Engineer: The target is quinone reductase from Pseudomonadota: MATVAYRLLGISGSLRSQSTNTAVLKALASRLGDRATMSLFSLNDIPLYNADLEAEALPASVAALKEAISQAAGLIICSPEYNYGTSGVLKNALDWASRPGFNSPLKNKPVLIMTSSPGVLGGVRAQSQLRETLSATLSRVVCSPQIVIPGVNQKIQDGHFVDETTIEFMLAAVDHLVAEIRMLASGPVS

The starting nanobody, numbered sequentially, is: EVQLVESGGGVVQPGGSLRLSCAASGFTISNAALYWYRQAAGIERELIASITMKGDTNYVDSVKGRFTISRDNSENTMYLQMNSLRAEDTGLYYCTAYDLFPIIENDDDKNVYWGQGTLVTVSS

Co-folded model of the target and the binder:
């Protein structure tokens, strides 16, 4: 058993108890081996973004999300595609986590994006939307082939994501994420 | 089973001090962000103090300088030291833990836990 060096944070863009996005993240986490560890952070308690709440007292759930992002070496986001975009719950969480502007825990954070849908395209439009959002948060979206998961419902068996081909693509993408994390940890050349 | 159990509440005169404890069982607080809330009669529960996983603290203005939140990861316990107590501090005090890195193998997806509360009464 190899020692795991990096702690990754997984974020599902779906809150429902039988979330396919959560199942995808759990399957990936179980297969990481010595690449990294992963924990999931639930968005269930994140209130709608409201600048008045930020100014008065930051909600505890938001503070916890921001601290978890800050402490993680990298993020793995798995989003459904709703109405050609990412889910509202995920966008809302990113809006909170992007505070303060240009100096948030999302700044310079390595991120791997995965999307899923029941249809044939696997969330390609949500991919584009998330990449634009994460460029605005100054995050480091990993350069790897995009992980899109079409027909996701047919890839769930007894609540578990079981598509081996997709799991292999996800693991290869995590290798790119870990490489990005290592490069960042080496620091700038002086 | 995860539990947070508050203790140390009671009746105290204005200007007095109390130390609240919140003992955790069923998980370790080392990867948690920790919070104290207060609820006065007829008022919504309010966050009054927080301490991050790294130990950074934050307080609302009404308690700043009088209350101190702390954590002892080796005893799996957090504390709220309350000094210079005022009548306005009377209420039910709750501790909360937000597990930032929960173990995925858990049967539920819960990462926030609440205590049942301990009563603080400040009266002459």
């Amino acid at each position: 058993m190899a020692t795991v060096a990096y702690r990754l944070l997984g974020i599902s863009g779906s809150l429902r108890s039988q979330s396919t996005n959560t199942a995808v993240l759990k399957a990936l986490a179980s297969r990481l081996g010595d690449r990294a560890t992963m924990s999931l952070f639930s968005l269930n308690d994140i209130p709608l973004y409201n600048a008045d709440l930020e100014a008065e007292a930051l909600p505890a759930s938001v503070a916890a999300l921001k601290e978890a992002i800050s402490q993680a070496a990298g993020l793995i986001i798995c989003s459904p595609e709703y109405n050609y975009g990412t889910s509202g719950v995920l966008k809302n969480a990113l809006d909170w986590a992007s505070r303060p502007g240009f100096n948030s825990p999302l700044k310079n954070k390595p991120v791997l994006i995965m999307t899923s849908s029941p249809g044939v395209l696997g969330g390609v439009r949500a991919q584009s939307q998330l990449r634009e959002t994460l460029s605005a948060t100054l995050s480091r979206v990993v350069c790897s082939p995009q992980i899109v998961i079409p027909g996701v419902n047919q890839k769930i068996q007894d609540g578990h994501f079981v598509d081996e081909t997709t799991i292999e693509f996800m693991l290869a993408a995590v290798d790119h994420l870990v490489a990005e994390i290592r490069m960042l940890a080496s620091g700038p050349v002086s | 089973e995860v539990q947070l159990v508050e203790s140390g509440g009671g009746v105290v005169q204005p200007g007095g001090s109390l130390r609240l404890s919140c003992a955790a069982s069923g998980f370790t607080i080392s990867n948690a962000a920790l919070y104290w809330y207060r609820q006065a009669a007829g008022i919504e529960r309010e966050l009054i103090a927080s301490i991050t996983m790294k130990g950074d603290t934050n307080y609302v203005d009404s308690v700043k300088g009088r209350f101190t939140i702390s954590r002892d990861n080796s005893e799996n316990t957090m504390y709220l030291q309350m000094n210079s107590l005022r009548a306005e501090d009377t209420g039910l005090y709750y501790c909360t833990a937000y597990d930032l890195f929960p173990i995925i193998e858990n049967d539920d997806d819960k990462n926030v836990y609440w205590g049942q509360g301990t009563l603080v009464t400040v009266s002459s």

Analyst: Every structure and binding effect here is computed, not measured.

Engineer: What does M53Y do in the binder's CDR2?

Analyst: It ranks far worse than the start, which remains the baseline. Met53 lies against target Gln71, and its backbone hydrogen-bonds to target Glu67. With tyrosine, the complex cannot be modelled reliably, perhaps because the ring is too bulky.

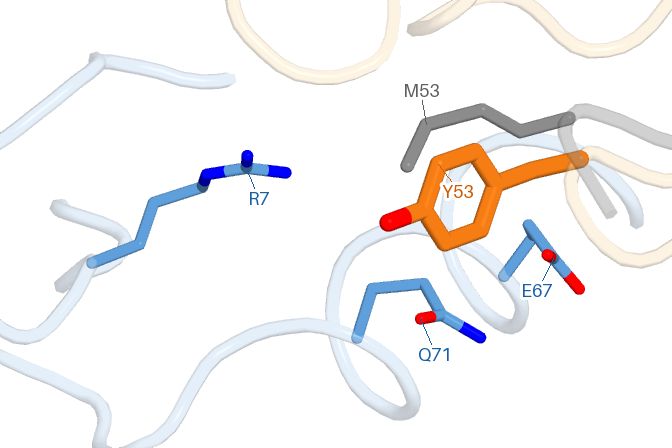
M53Y near target Arg7, Glu67 and Gln71, with the old side chain gray, the new one orange and target residues blue. These views use one predicted model apiece and draw its polar contacts as dashes; a bond that most other predictions lack is treated as absent in the text.

Engineer: And T52S+D108Y, in CDR2 and CDR3?

Analyst: The pair is predicted to improve binding and becomes the baseline. Asp108 has no stable partner, whereas Tyr108 rests against target Thr22 and Ser42. Ser52 gives up most of threonine's contact with target Glu67. The ring's added surface may explain the gain, but neither mutation appears alone.

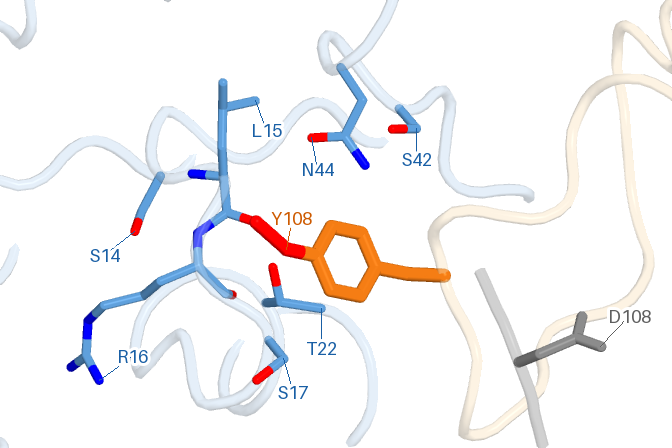
D108Y near target Thr22 and Ser42, with the old binder overlaid on the new pose.

Engineer: What about Y35F in CDR1?

Analyst: It ranks higher and is kept. Removing the hydroxyl costs a hydrogen bond to the backbone of target Ala60, but the ring still touches that residue. A purely nonpolar ring may suit alanine's small hydrophobic surface better.

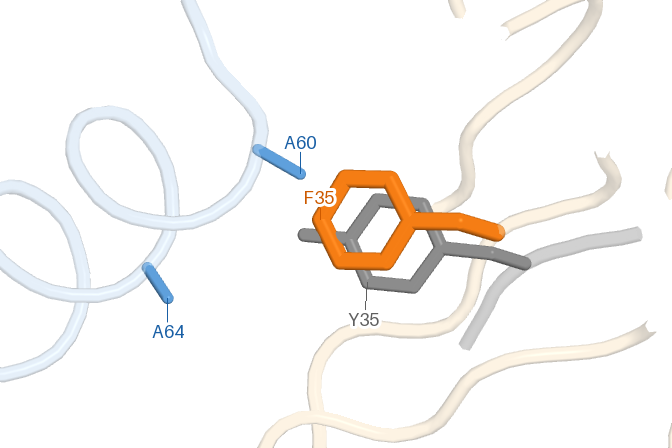
Y35F beside target Ala60 and Ala64.

Engineer: How does P102D+Y108D fare in CDR3?

Analyst: It is expected to hurt badly and is dropped. Position 102 loses its backbone hydrogen bond to target Ser39. Tyr108 now covers target Thr22, Lys26 and Leu40, while aspartate only grazes that lysine. Added charge seems a poor substitute for these contacts.

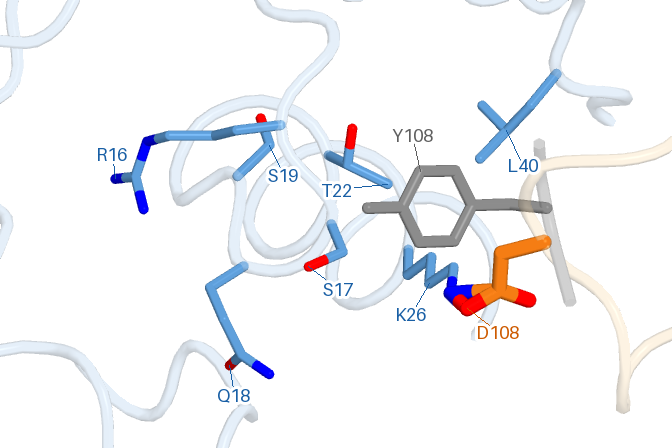
Y108D near target Thr22, Lys26 and Leu40.

Engineer: And A33K in CDR1?

Analyst: It ranks about level, so the baseline keeps Ala33. Alanine scarcely reaches target Glu67; lysine forms a salt bridge with it and touches target Ala63. However, binder Lys54 loses its backbone hydrogen bond to the same glutamate, which may cancel the benefit.

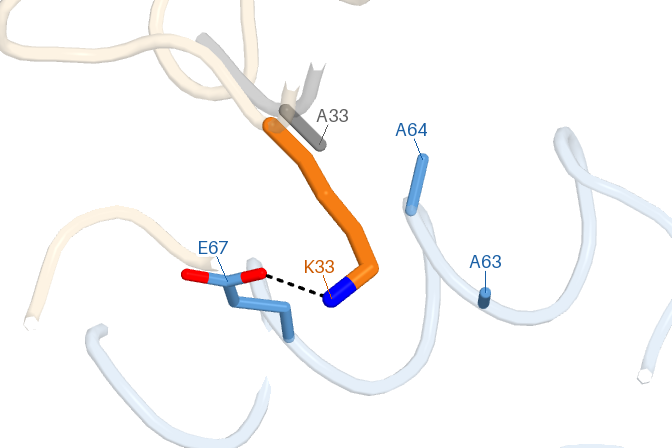
A33K beside target Ala63, Ala64 and Glu67.

Engineer: What comes of K54D+V112P?

Analyst: This step is expected to help, and both mutations carry forward. In CDR2, Asp54 hydrogen-bonds to target Gln71, replacing lysine's packing there and its backbone bond to target Glu67. In CDR3, valine and proline alike only skim target Asp45. The new bond or a stiffer loop could be responsible.

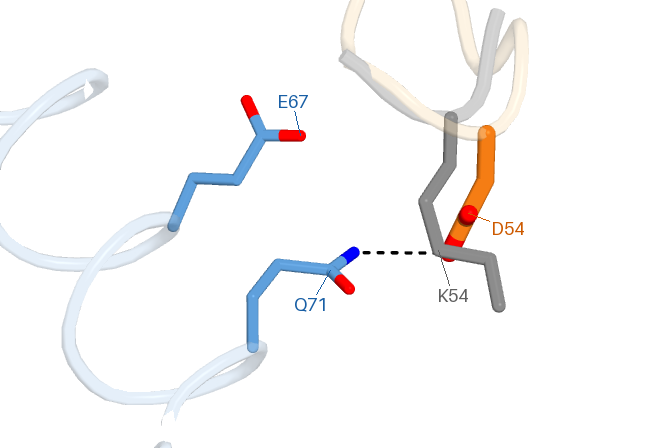
K54D with target Glu67 and Gln71.

Engineer: How about L100S in CDR3?

Analyst: It ranks much lower, so leucine stays. Leu100 sits against Ala64, Glu67 and Ala68 on a target helix, and the serine variant has no dependable placement. A small polar side chain probably leaves that surface uncovered.

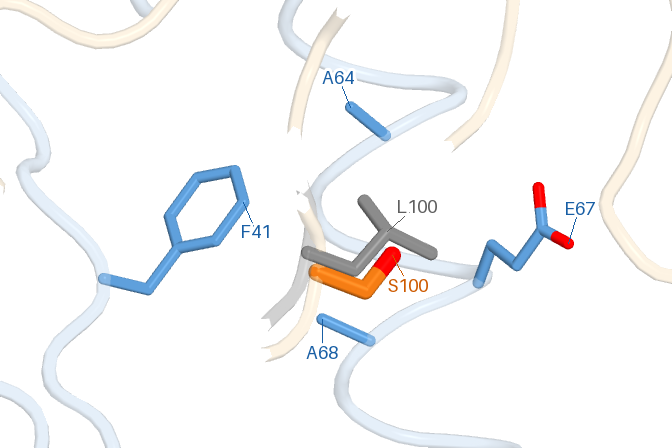
L100S near target Ala64, Glu67 and Ala68.

Engineer: And F101L+Y108H, in the same loop?

Analyst: They are predicted to impair binding severely, and neither stays. Phe101 spans target Arg7, Ser39, Ala68, Gln71 and Ala72, while leucine retains only the arginine. His108 keeps target Ser42 but loses Thr22 and Leu40. Binder Asn31 also loses its hydrogen bond to target Arg7. Both replacements may be too small.

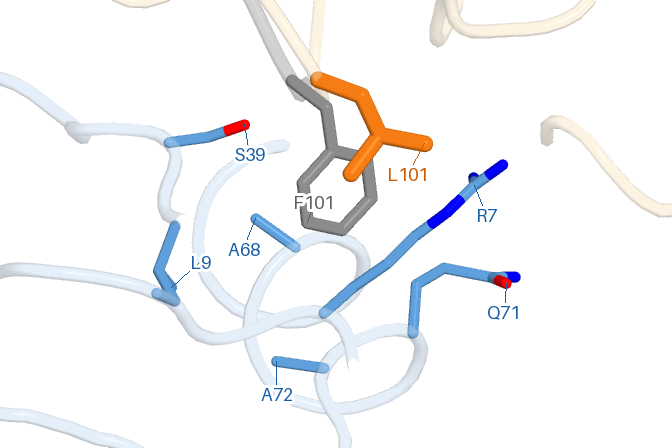
F101L among target Arg7, Ser39, Ala68, Gln71 and Ala72.

Engineer: What does N31D+N58D do?

Analyst: It is predicted to be harmless, with no clear gain, so the baseline holds. In CDR1, Asp31 turns the hydrogen bond with target Arg7 into a salt bridge, whose value may be offset by the cost of shedding water. Position 58, in CDR2, has no lasting contact either way.

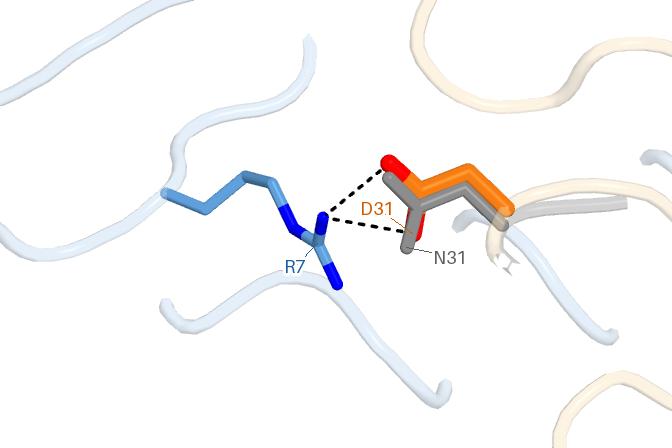
N31D facing target Arg7.

Engineer: What about N31D+N58D+E105P?

Analyst: That ranks better, and all three join the baseline. Asp31 again pairs with target Arg7, and Asp58 stays unengaged. The previous step points to E105P as the difference, at least in this combination. Contacts don't explain it: Glu105 only brushes target Lys26, and proline has no regular partner. It might steady CDR3.

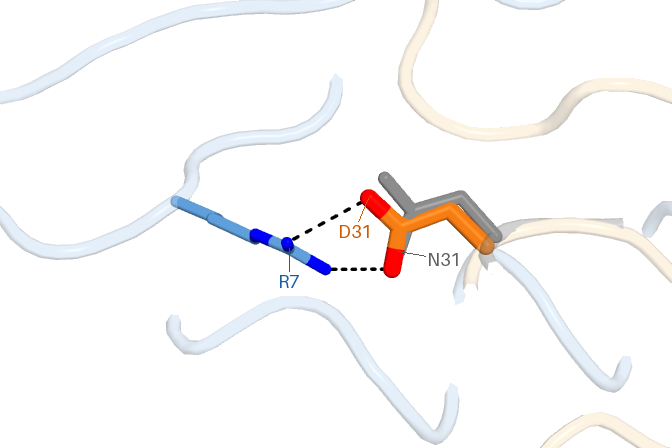
N31D beside target Arg7.

Engineer: How does S52D+M53L+P112Q compare?

Analyst: It ranks far lower and is discarded. Ser52 hardly meets target Glu67, but Asp52 presses a negative charge against it. Leu53 preserves methionine's contacts, and Gln112 remains marginal to target Asp45. Repulsion is a plausible cause, though this step doesn't isolate it.

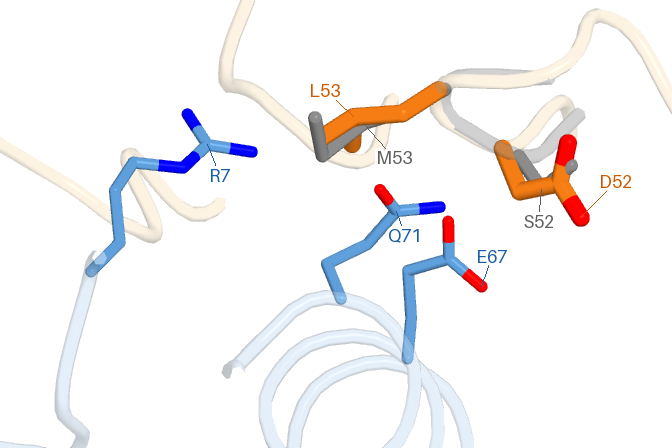
M53L and S52D near target Arg7, Glu67 and Gln71.

Engineer: And Y98L+F101M in CDR3?

Analyst: The pair is predicted to be very harmful, so both rings stay. Tyr98 lies along target Ala60, Ser61 and Ala64, and Phe101 against target Arg7, Ser39 and Gln71. The variant's binding mode is uncertain. Aliphatic side chains may fail to replace one or both flat surfaces.

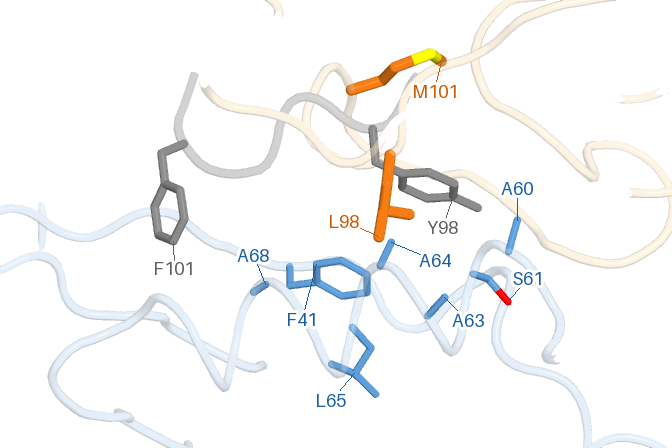
Y98L and F101M overlaid on the earlier design's pose, near target Phe41, Ala60, Ser61 and Ala64.

Engineer: What happens with Y108D+P112K?

Analyst: It ranks worse, leaving the baseline unchanged. Lys112 forms a salt bridge with target Asp45, which proline hardly reaches. But Asp108 gives up tyrosine's packing against target Lys26, Leu40, Phe41 and Ser42, a loss that probably outweighs the bridge.

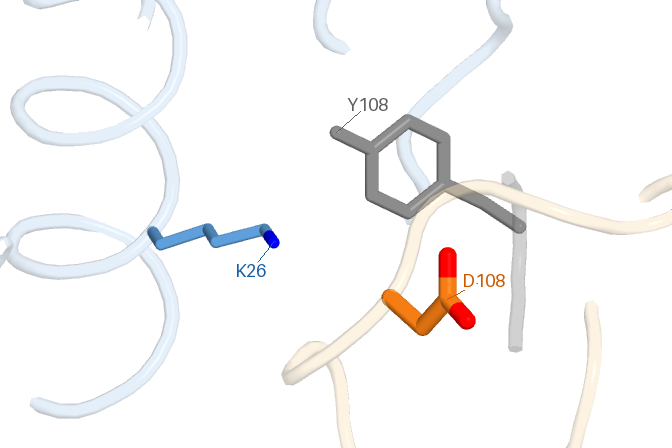
Y108D near target Lys26, with the old binder overlaid on the new pose.

Engineer: And M53K+F101Y?

Analyst: This is expected to hurt greatly and is not kept. Met53 and Phe101 both lean on target Gln71, and no trustworthy arrangement emerges for their replacements. A new charge or hydroxyl may be hard to accommodate there, but their effects can't be separated.

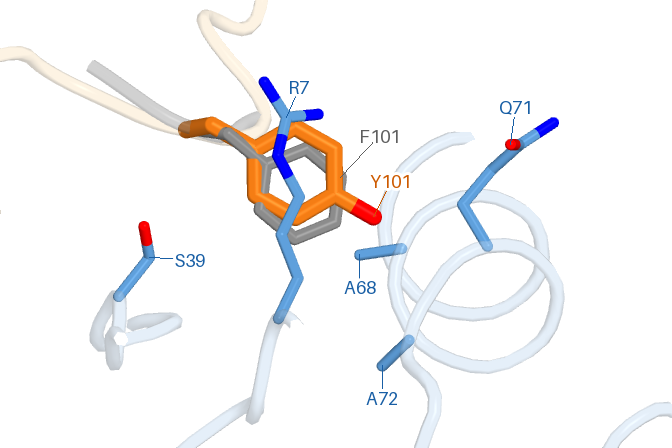
F101Y among target Arg7, Ser39 and Gln71.

Engineer: What about F35I+M53F+F101H, across the three loops?

Analyst: It ranks far worse, and the baseline stands. Phe35 covers target Ala60 and Ala63, Met53 target Glu67 and Gln71, and Phe101 the patch by target Arg7. The variant's model is too uncertain to give contacts. Altered shapes or histidine's polarity could be at fault.

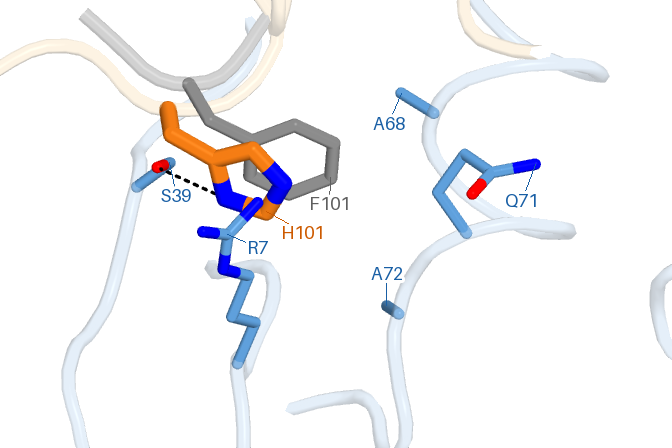
F101H near target Arg7, Ser39 and Gln71.

Engineer: How does P102V+Y108D+P112L do?

Analyst: It is predicted to impair binding sharply and is set aside. Like the prolines, Val102 and Leu112 only skim the target, near its Ser39 and Asp45 respectively. Asp108 holds none of tyrosine's contacts. Losing the ring, perhaps along with loop rigidity, may explain the drop.

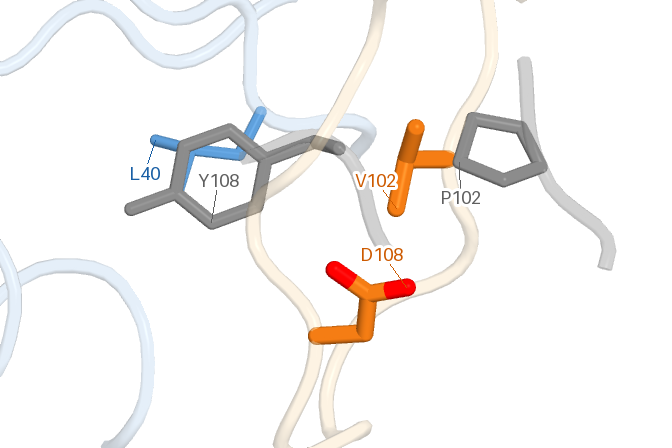
Y108D and P102V near target Leu40, with the old binder overlaid on the new pose.

Engineer: Which design is best overall?

Analyst: The one carrying N31D+Y35F+T52S+K54D+N58D+E105P+D108Y+V112P, which ranks far better than the start and has a confidently predicted interface: EVQLVESGGGVVQPGGSLRLSCAASGFTISDAALFWYRQAAGIERELIASISMDGDTDYVDSVKGRFTISRDNSENTMYLQMNSLRAEDTGLYYCTAYDLFPIIPNDYDKNPYWGQGTLVTVSS

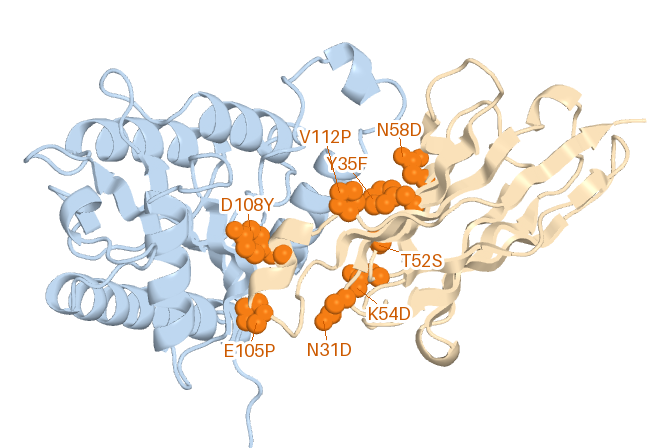
The final complex, with the target pale blue, the binder pale orange and side chains that differ from the start as orange spheres.

Engineer: So what does this target want from a binder?

Analyst: The predictions favor broad hydrophobic and aromatic coverage. Binder Phe35, Met53, Tyr98 and Leu100 line the target helix from Ala60 to Gln71. Binder Phe101 reaches the target strands at Arg7 and Ser39, and binder Tyr108 covers target Lys26 and Leu40 through Ser42. Among polar contacts, binder Asp31 meets target Arg7 and binder Asp54 meets target Gln71. Prolines at binder positions 105 and 112 accompany gains, possibly by stiffening CDR3.

They disfavor serine at binder position 100 and tyrosine at 53, along with combinations that replace Phe101 or Tyr108 or put aspartate at 52, beside target Glu67. A new salt bridge is not enough to expect tighter binding, especially when aromatic packing is lost elsewhere.